Tuning a nanobody against ribosomal protein L30

The target is the bacterial 50S ribosomal protein L30.

Target sequence: MPLRLQINAVLQSERFLDKMSKKLLITQTKSGIGYKPKAKKTLIALGLRKMNQTVEQNDTPQIRGMIRVVDYLLKVEEA

Starting nanobody, numbered sequentially along the chain: DVQLVESGGGLVQPGGSLRLSCAASGRTFSNAPMGWFRQAPGKAREFVVAILGGGIKFDAVSLEGRFTISRDNAKNTVYLQINSLRPEDTAVYYCASITLTRDSSGRLTGEADYWGQGTLVTVSS

Structure prediction before any mutation:
């Protein structure tokens, strides 16, 4: 089985989805072209480097603050 | 660019334990998903275990929890603890970075993108 399929099978399994409880999944849903340097730095600090990328983060005041700076570029999913 | 260097492989007896290290250089991998993979002689490379940026860990179910990943962001290093070693665990072990994306159907997908050179673990009596 190709490695991509092995990884995806786990990421889409009920076992993995149960582990995502109380975590934030943050997806960059809009292109970063043309936005301000502060927004670019904030995306990088969240671990986001390209459109459609998703990061898993703990729900902390610091992470929530970063999300607020760039919320128009993101989709945030909670458990 | 990123370089990943695995270390800690060697010859061990069945039932033993071993800790592998994966040191990253060229940039900080804080919050980046990282994983361990292995390739046994004559077999395809397979997924072992991963850790996500927020600390969630997941493994291949068939490994029965004998493989534990951990991360030290201050050292930019990821570890693999292997317990209760069996001859079937003989393989070259690789670390890799993983990028997670949502596909057009909204499903979470992942791909290993940067790879280390591998470290050999041999389990033999």
């Amino acid at each position: 089985m190709p490695l991509r399929l092995q990884i995806n099978a786990v990421l889409q399994s009920e076992r993995f989805l149960d582990k995502m409880s109380k975590k934030l999944l943050i997806t960059q849903t809009k292109s970063g072209i043309g936005y301000k340097p502060k927004a670019k730095k904030t995306l990088i600090a969240l671990g986001l480097r390209k459109m459609n990328q998703t990061v898993e983060q703990n729900d902390t005041p610091q992470i929530r603050g970063m999300i607020r700076v760039v919320d128009y570029l993101l989709k945030v999913e909670e458990a | 660019d990123v370089q990943l260097v695995e270390s800690g492989g060697g010859l061990v007896q069945p039932g033993g334990s071993l800790r592998l290290s994966c040191a990253a250089s060229g940039r900080t991998f804080s919050n980046a998903p990282m994983g361990w993979f292995r390739q046994a002689p004559g077999k395809a490379r397979e997924f072992v275990v991963a850790i996500l940026g927020g600390g969630i860990k997941f493994d291949a179910v068939s490994l029965e929890g004998r493989f534990t990943i951990s991360r030290d962001n201050a050292k930019n290093t990821v570890y693999l603890q292997i317990n209760s070693l069996r001859p079937e665990d003989t393989a070259v072990y690789y670390c890799a970075s993983i990028t997670l994306t949502r596909d057009s159907s909204g499903r979470l997908t992942g791909e290993a993108d940067y790879w280390g050179q591998g470290t050999l673990v041999t389990v033999s009596s």

The structures and the effects of every sequence change described here are computed predictions, not measurements.

1. The binder's D59, in CDR2, forms a salt bridge and a backbone hydrogen bond with target R15, while T109, in CDR3, rests against target N8. Is D59->E with T109->Y predicted to strengthen or weaken binding? Neither; predicted binding stays about the same, so the starting design remains the parent, the best design so far. E59 only grazes target V10, and Y109 only brushes target N8 and L11. Keeping the negative charge does not preserve the salt bridge, but that bridge may be dispensable.

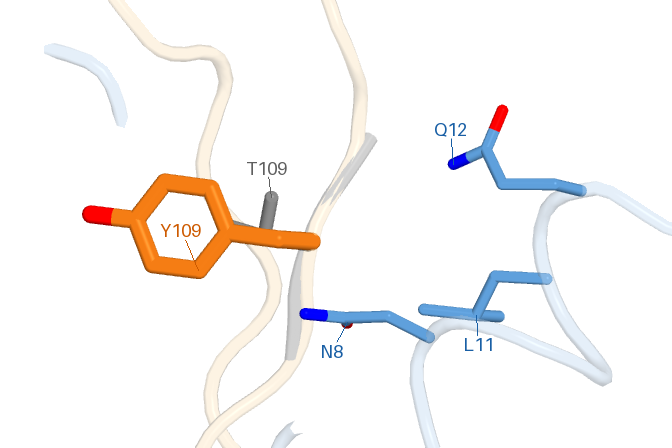
T109->Y near target N8, L11 and Q12, with the old side chain gray, the new one orange and target residues blue. Dashes in these pictures mark polar contacts in a single prediction; only those that persist from model to model count as bonds in the text.

2. The binder's F58 lies against a hydrophobic patch formed by target V10, L11 and F16. Does F58->A give the target a stronger partner than the parent? No, a predicted equivalent, and it is not kept. Alanine reaches only target F16. The binder's F47 picks up target V10 and its I56 picks up F16, which may make up for the missing ring.

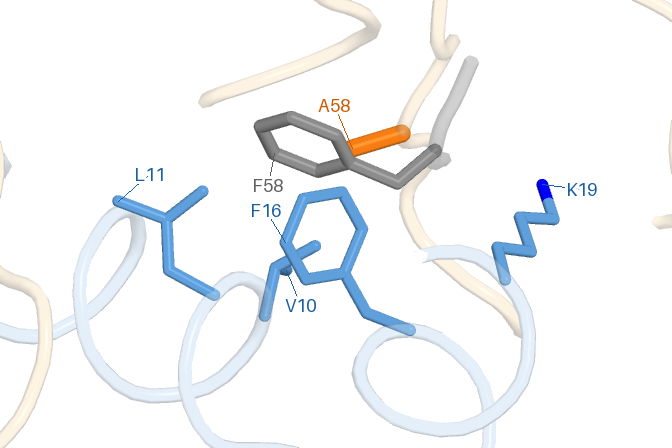
F58->A beside target V10, L11, F16 and K19.

3. G55, in the binder's CDR2, makes a backbone hydrogen bond to target E56. Would G55->H be a stronger or a weaker candidate? Weaker, the prediction suggests. The variant cannot be placed reliably on the target, so contacts offer no explanation. The loop may need glycine's small size or backbone freedom here.

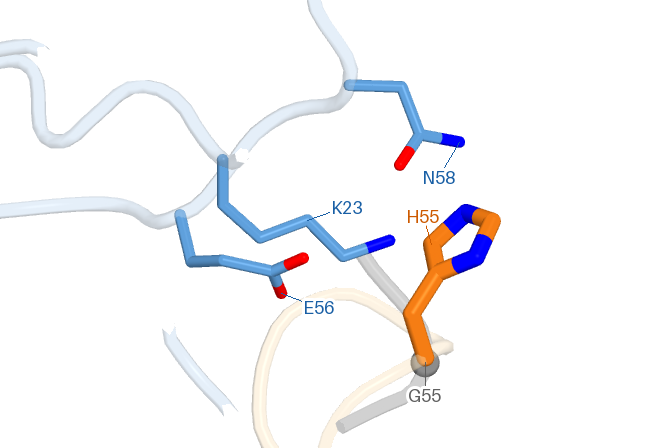
G55->H near target K23, E56 and N58.

4. In CDR3, the binder's T101 touches target N52, and E111 forms a salt bridge with target R4. How is predicted binding affected by T101->I with E111->Q? It isn't, really, and the parent stays. I101 touches target N52 and Q53, while Q111 has no lasting contact. Either the salt bridge contributes little or the added packing offsets its loss.

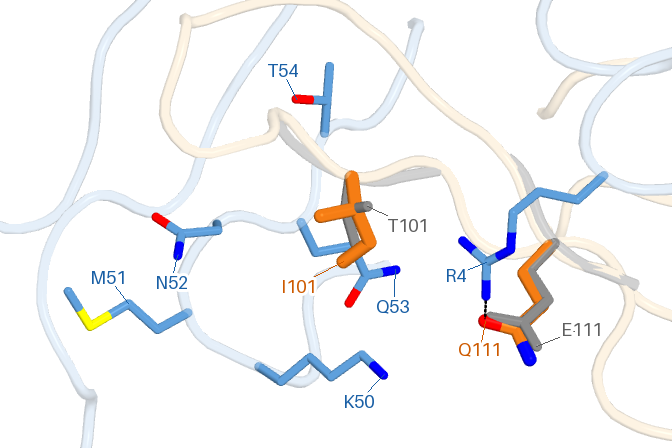
T101->I and E111->Q with target residues including R4, N52 and Q53.

5. The backbone of the binder's G54 hydrogen-bonds to target K23, E56 and N58. Would swapping the parent for G54->Y improve predicted binding? No, it is a lateral change. Tyrosine lies along target E56, Q57 and N58 and hydrogen-bonds to Q57, but glycine's bonds are gone. There seems to be room for a side chain, though this one merely trades one set of interactions for another.

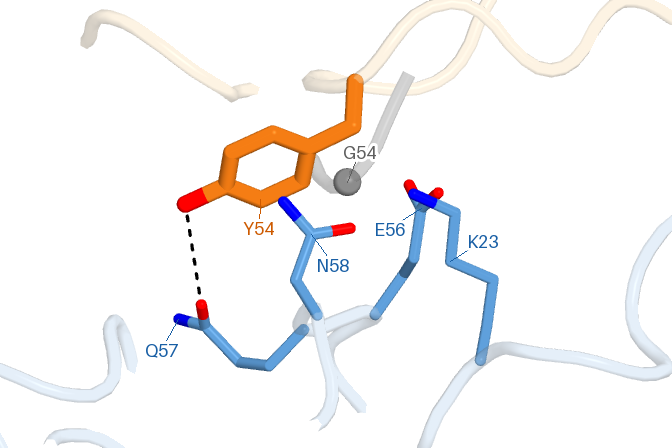
G54->Y beside target K23, E56, Q57 and N58.

6. L52, in the binder's CDR2, sits against target F16 and E56. Is L52->Y expected to strengthen or weaken binding? Neither; it comes out about level and is set aside. Tyrosine keeps target F16 and exchanges E56 for L11, which the binder's F58 no longer touches. A larger ring apparently fits, redistributing the hydrophobic packing without improving it.

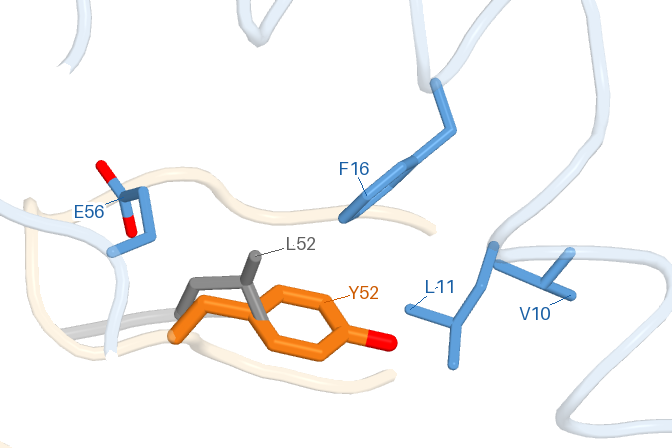
L52->Y among target V10, L11, F16 and E56.

7. The binder's L52 contacts target F16 and E56, and its T101 contacts target N52. Does L52->V with T101->A make a stronger partner than the parent? No, a far weaker one is predicted. No trustworthy bound arrangement emerges. Both side chains shrink, and valine may be too short to reach target F16, but the blame cannot be assigned to either substitution.

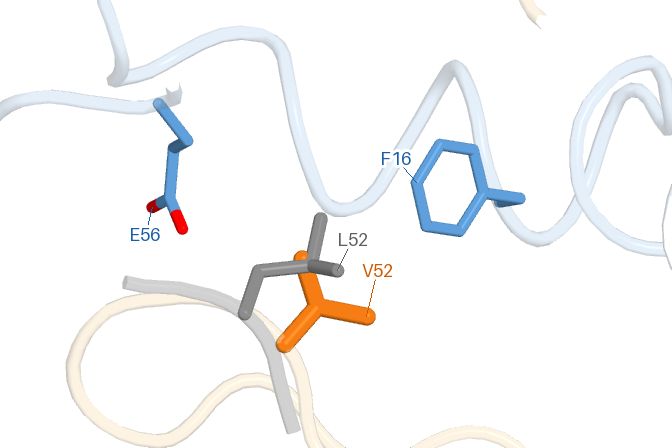
L52->V beside target F16 and E56.

8. G53, in the binder's CDR2, makes only glancing contact with target E56. Would G53->N be a stronger or a weaker candidate? Stronger, by the prediction, and it becomes the parent. Asparagine nestles against target V55 and hydrogen-bonds with E56 in both directions: its backbone to the glutamate, and its side chain to the glutamate's backbone. A short amide suits the exposed backbone of a strand and probably helps fasten CDR2 there.

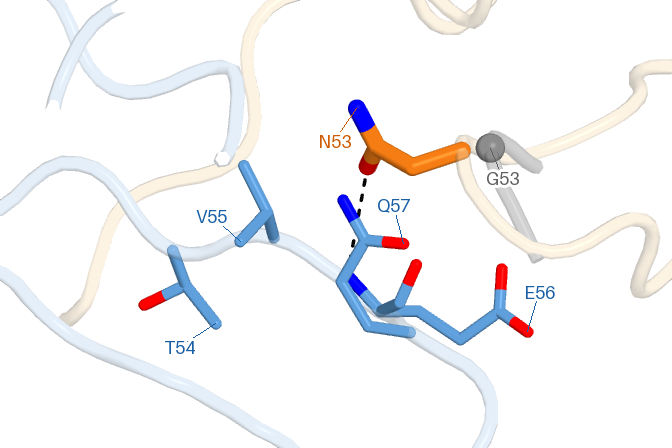
G53->N alongside target T54, V55, E56 and Q57.

9. Next to the new asparagine, the binder's L52 still leans on target F16 and E56. How is predicted binding affected by L52->P? Negatively, and by a wide margin. The placement on the target becomes uncertain. Proline lacks both a backbone NH and the reach of leucine or tyrosine, so it may distort CDR2 as well as give up packing.

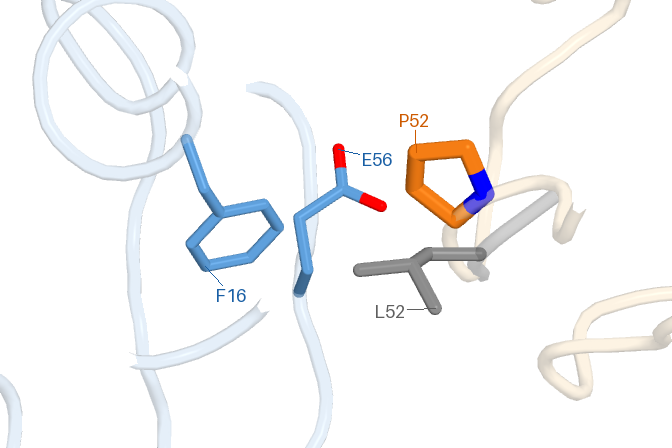
L52->P laid onto the earlier design's pose, near target F16 and E56.

10. The binder's I56, in CDR2, is surrounded by target F16, K19, M20, K23 and E56. Would replacing the parent with I56->W improve the design? No, it is a large predicted setback. There is no dependable complex to inspect, but an indole ring is plausibly too bulky for a site with such close neighbors.

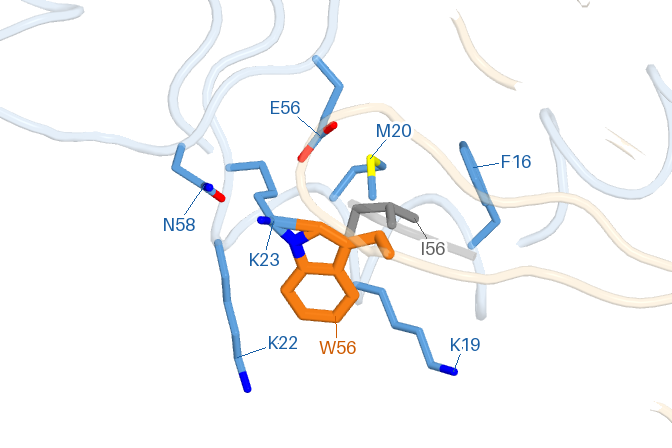
I56->W among target residues including F16, K19, M20, K23 and E56.

11. G110, in the binder's CDR3, hydrogen-bonds through its backbone to target N8. Is G110->W predicted to strengthen or weaken binding? To weaken it greatly. The variant finds no convincing position on the target. Glycine probably lets the loop approach the target helix more closely than a large side chain allows.

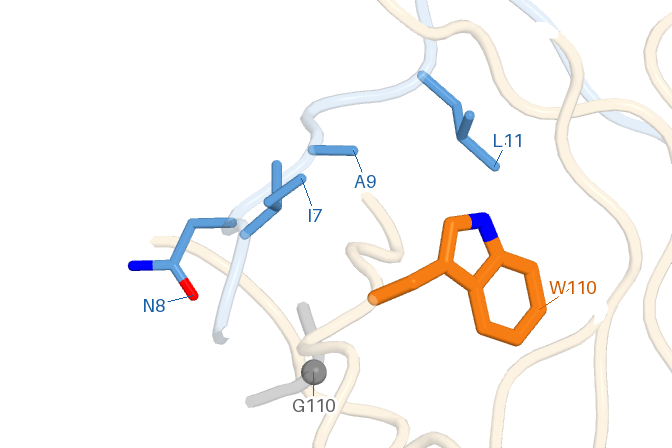
G110->W near target I7, N8, A9 and L11.

12. The binder's I56 touches both nonpolar target residues, F16 and M20, and charged ones, K19, K23 and E56. Does I56->T give the target a stronger partner? Yes, a stronger one is predicted, and T56 joins N53 in the parent. Threonine stays against target K19 and M20 and adds a hydrogen bond to E56. It likely suits this mixed site because it is compact and offers the carboxylate a hydroxyl, which isoleucine cannot.

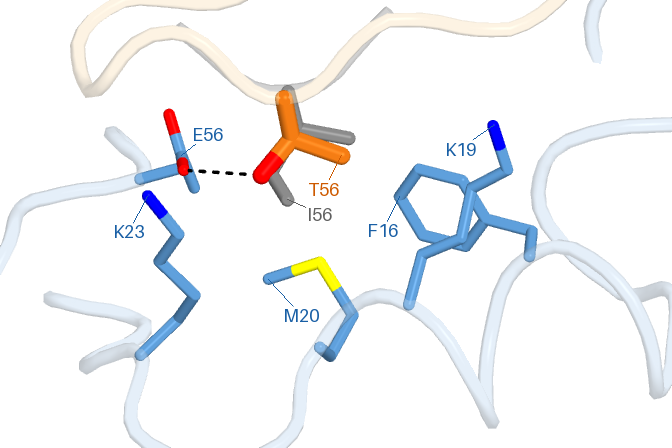
I56->T among target F16, K19, M20, K23 and E56.

13. The binder's F58 covers target V10, L11 and F16, and its G110 bonds to target N8. Would F58->M with G110->L be a stronger or a weaker candidate? Weaker, as modelled. Methionine keeps the ring's partners, whereas L110 loses the N8 bond and meets target I7. The binder's framework residues F37 and R45 lose hold of target I7 and L3, respectively. Given steps 2 and 11, leucine is the likelier cause, though it is not tested alone.

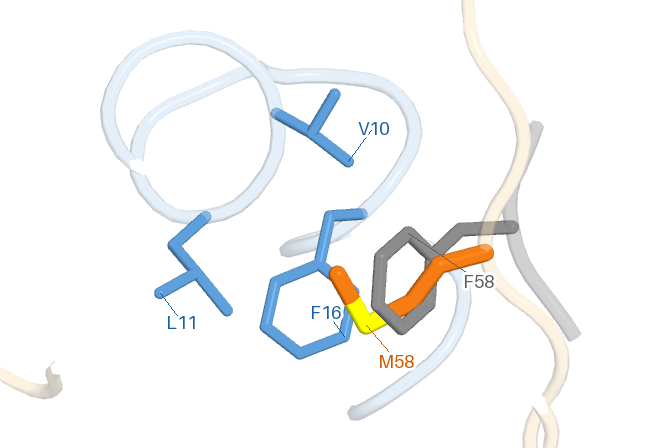
F58->M beside target V10, L11 and F16.

14. The binder's G54 bonds through its backbone to target K23, E56 and N58, while F58 rests on target V10, L11 and F16. How is predicted binding affected by G54->S with F58->A? Positively, and both substitutions pass into the parent. Serine hydrogen-bonds to target K23 and E56, retains the backbone pairing with E56 and touches Q57, while A58 contacts only target F16. Since F58->A was neutral in step 2, serine's hydroxyl may supply the gain, but that comparison used a different parent.

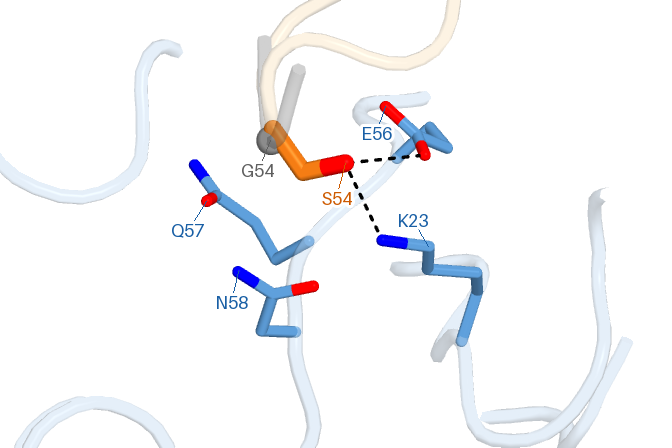
G54->S beside target K23, E56, Q57 and N58.

15. The binder's N53 and S54 now engage target K23, V55, E56 and Q57 between them. Would reverting them, with N53->G and S54->G, improve on the parent? No, the prediction is a major setback. The glycines still make backbone hydrogen bonds to target E56, but the side-chain bonds and the packing against V55 and Q57 disappear. The pair evidently matters, perhaps by steadying the loop as well as gripping the strand.

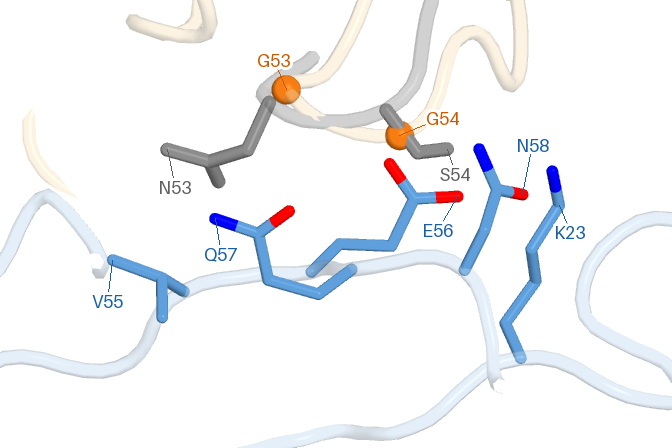
S54->G and N53->G near target K23, V55, E56, Q57 and N58.

16. The binder's D59 pairs with target R15, and T99, in CDR3, just skims target K50 and Q53. Is D59->I with T99->I predicted to strengthen or weaken binding? Neither; it stays about the same, and the parent is retained. I59 gives up the salt bridge and only brushes target V10, while I99 settles against target Q53. As in step 1, the bridge looks expendable, although the second substitution could mask a cost.

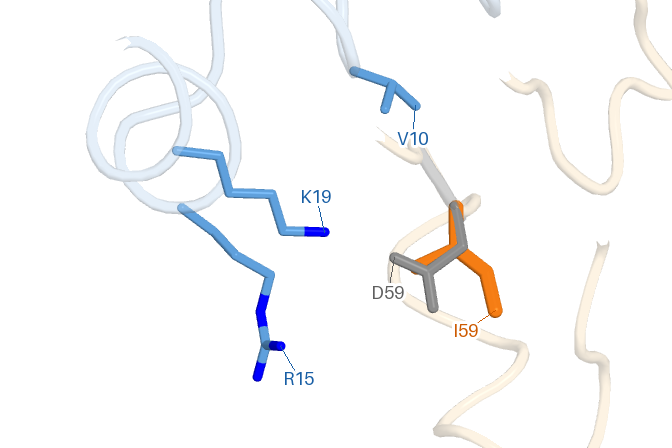
D59->I near target V10, R15 and K19.

17. In this parent, the binder's G55 hardly contacts target E56, and D59 holds its salt bridge to target R15. Does G55->S with D59->T make a stronger partner? No, it is predicted to make a weaker one. S55 finds no stable contact, T59 grazes target V10, and the binder's E64 takes over the bridge to R15. Other replacements of D59 were tolerated and G55->H was not, so losing the glycine is the more plausible cause.

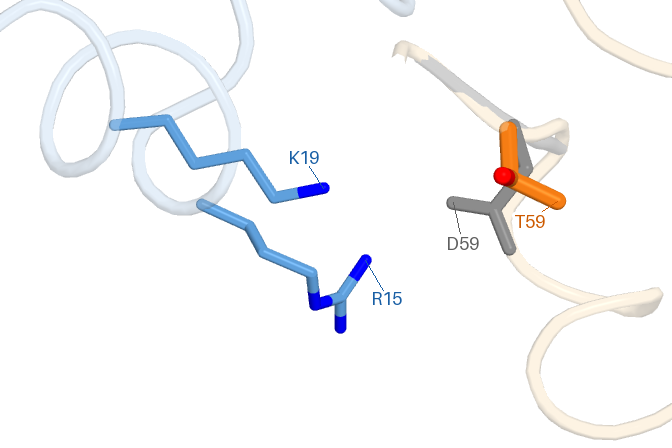
D59->T near target R15 and K19.

18. The binder's G110 still makes its backbone hydrogen bond to target N8. Would G110->I be a stronger or a weaker candidate? Far weaker, according to the prediction. Isoleucine touches target L11, the N8 bond is lost, and the binder shifts. Its framework residue R45 lets go of target L3, and F47 lets go of target Q6 and I7. As with tryptophan and leucine, bulk here probably pushes the binder away from the helix.

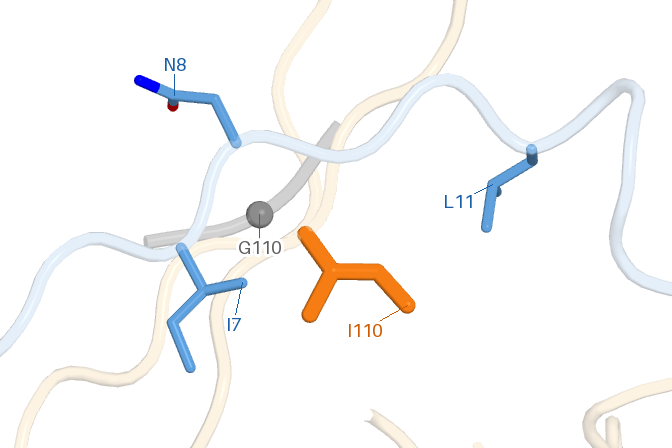
G110->I beside target I7, N8 and L11.

The best design overall is the one from step 14, carrying G53->N, G54->S, I56->T and F58->A. It is predicted to bind far better than the starting nanobody, and its interface is modelled with confidence.

Final sequence: DVQLVESGGGLVQPGGSLRLSCAASGRTFSNAPMGWFRQAPGKAREFVVAILNSGTKADAVSLEGRFTISRDNAKNTVYLQINSLRPEDTAVYYCASITLTRDSSGRLTGEADYWGQGTLVTVSS

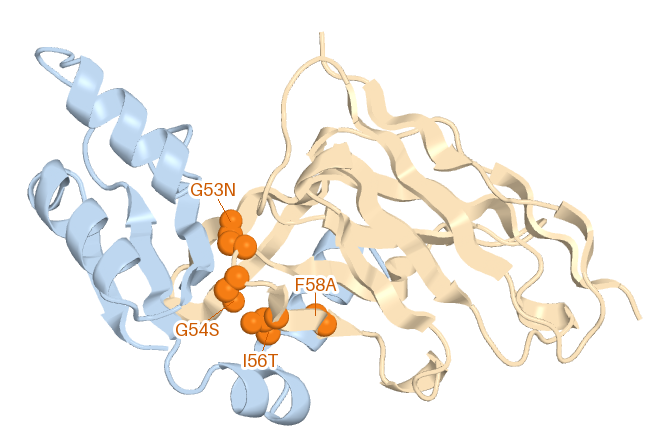
The whole final complex, with the target pale blue, the binder pale orange and the side chains that differ from the start as orange spheres.

Against this target, the predictions favor small polar side chains in CDR2 that hydrogen-bond around target E56: asparagine at binder position 53, serine at 54 and threonine at 56. Binder position 52 appears to need a sizable side chain against target F16, with leucine and tyrosine both serving, while alanine is enough at 58.

The favored design also pairs the backbone of binder L100 with target T54 and sets framework residues F37, R45, F47 and W115 against the helical surface around target L3 and I7, although no step substitutes these residues. The salt bridges from binder D59 and E111 seem less important, judging from paired substitutions.

The predictions favor keeping glycine at binder positions 55 and 110. They argue against proline at 52, tryptophan at 56, a joint return to glycine at 53 and 54, and bulky side chains at 110, where the loop meets target N8.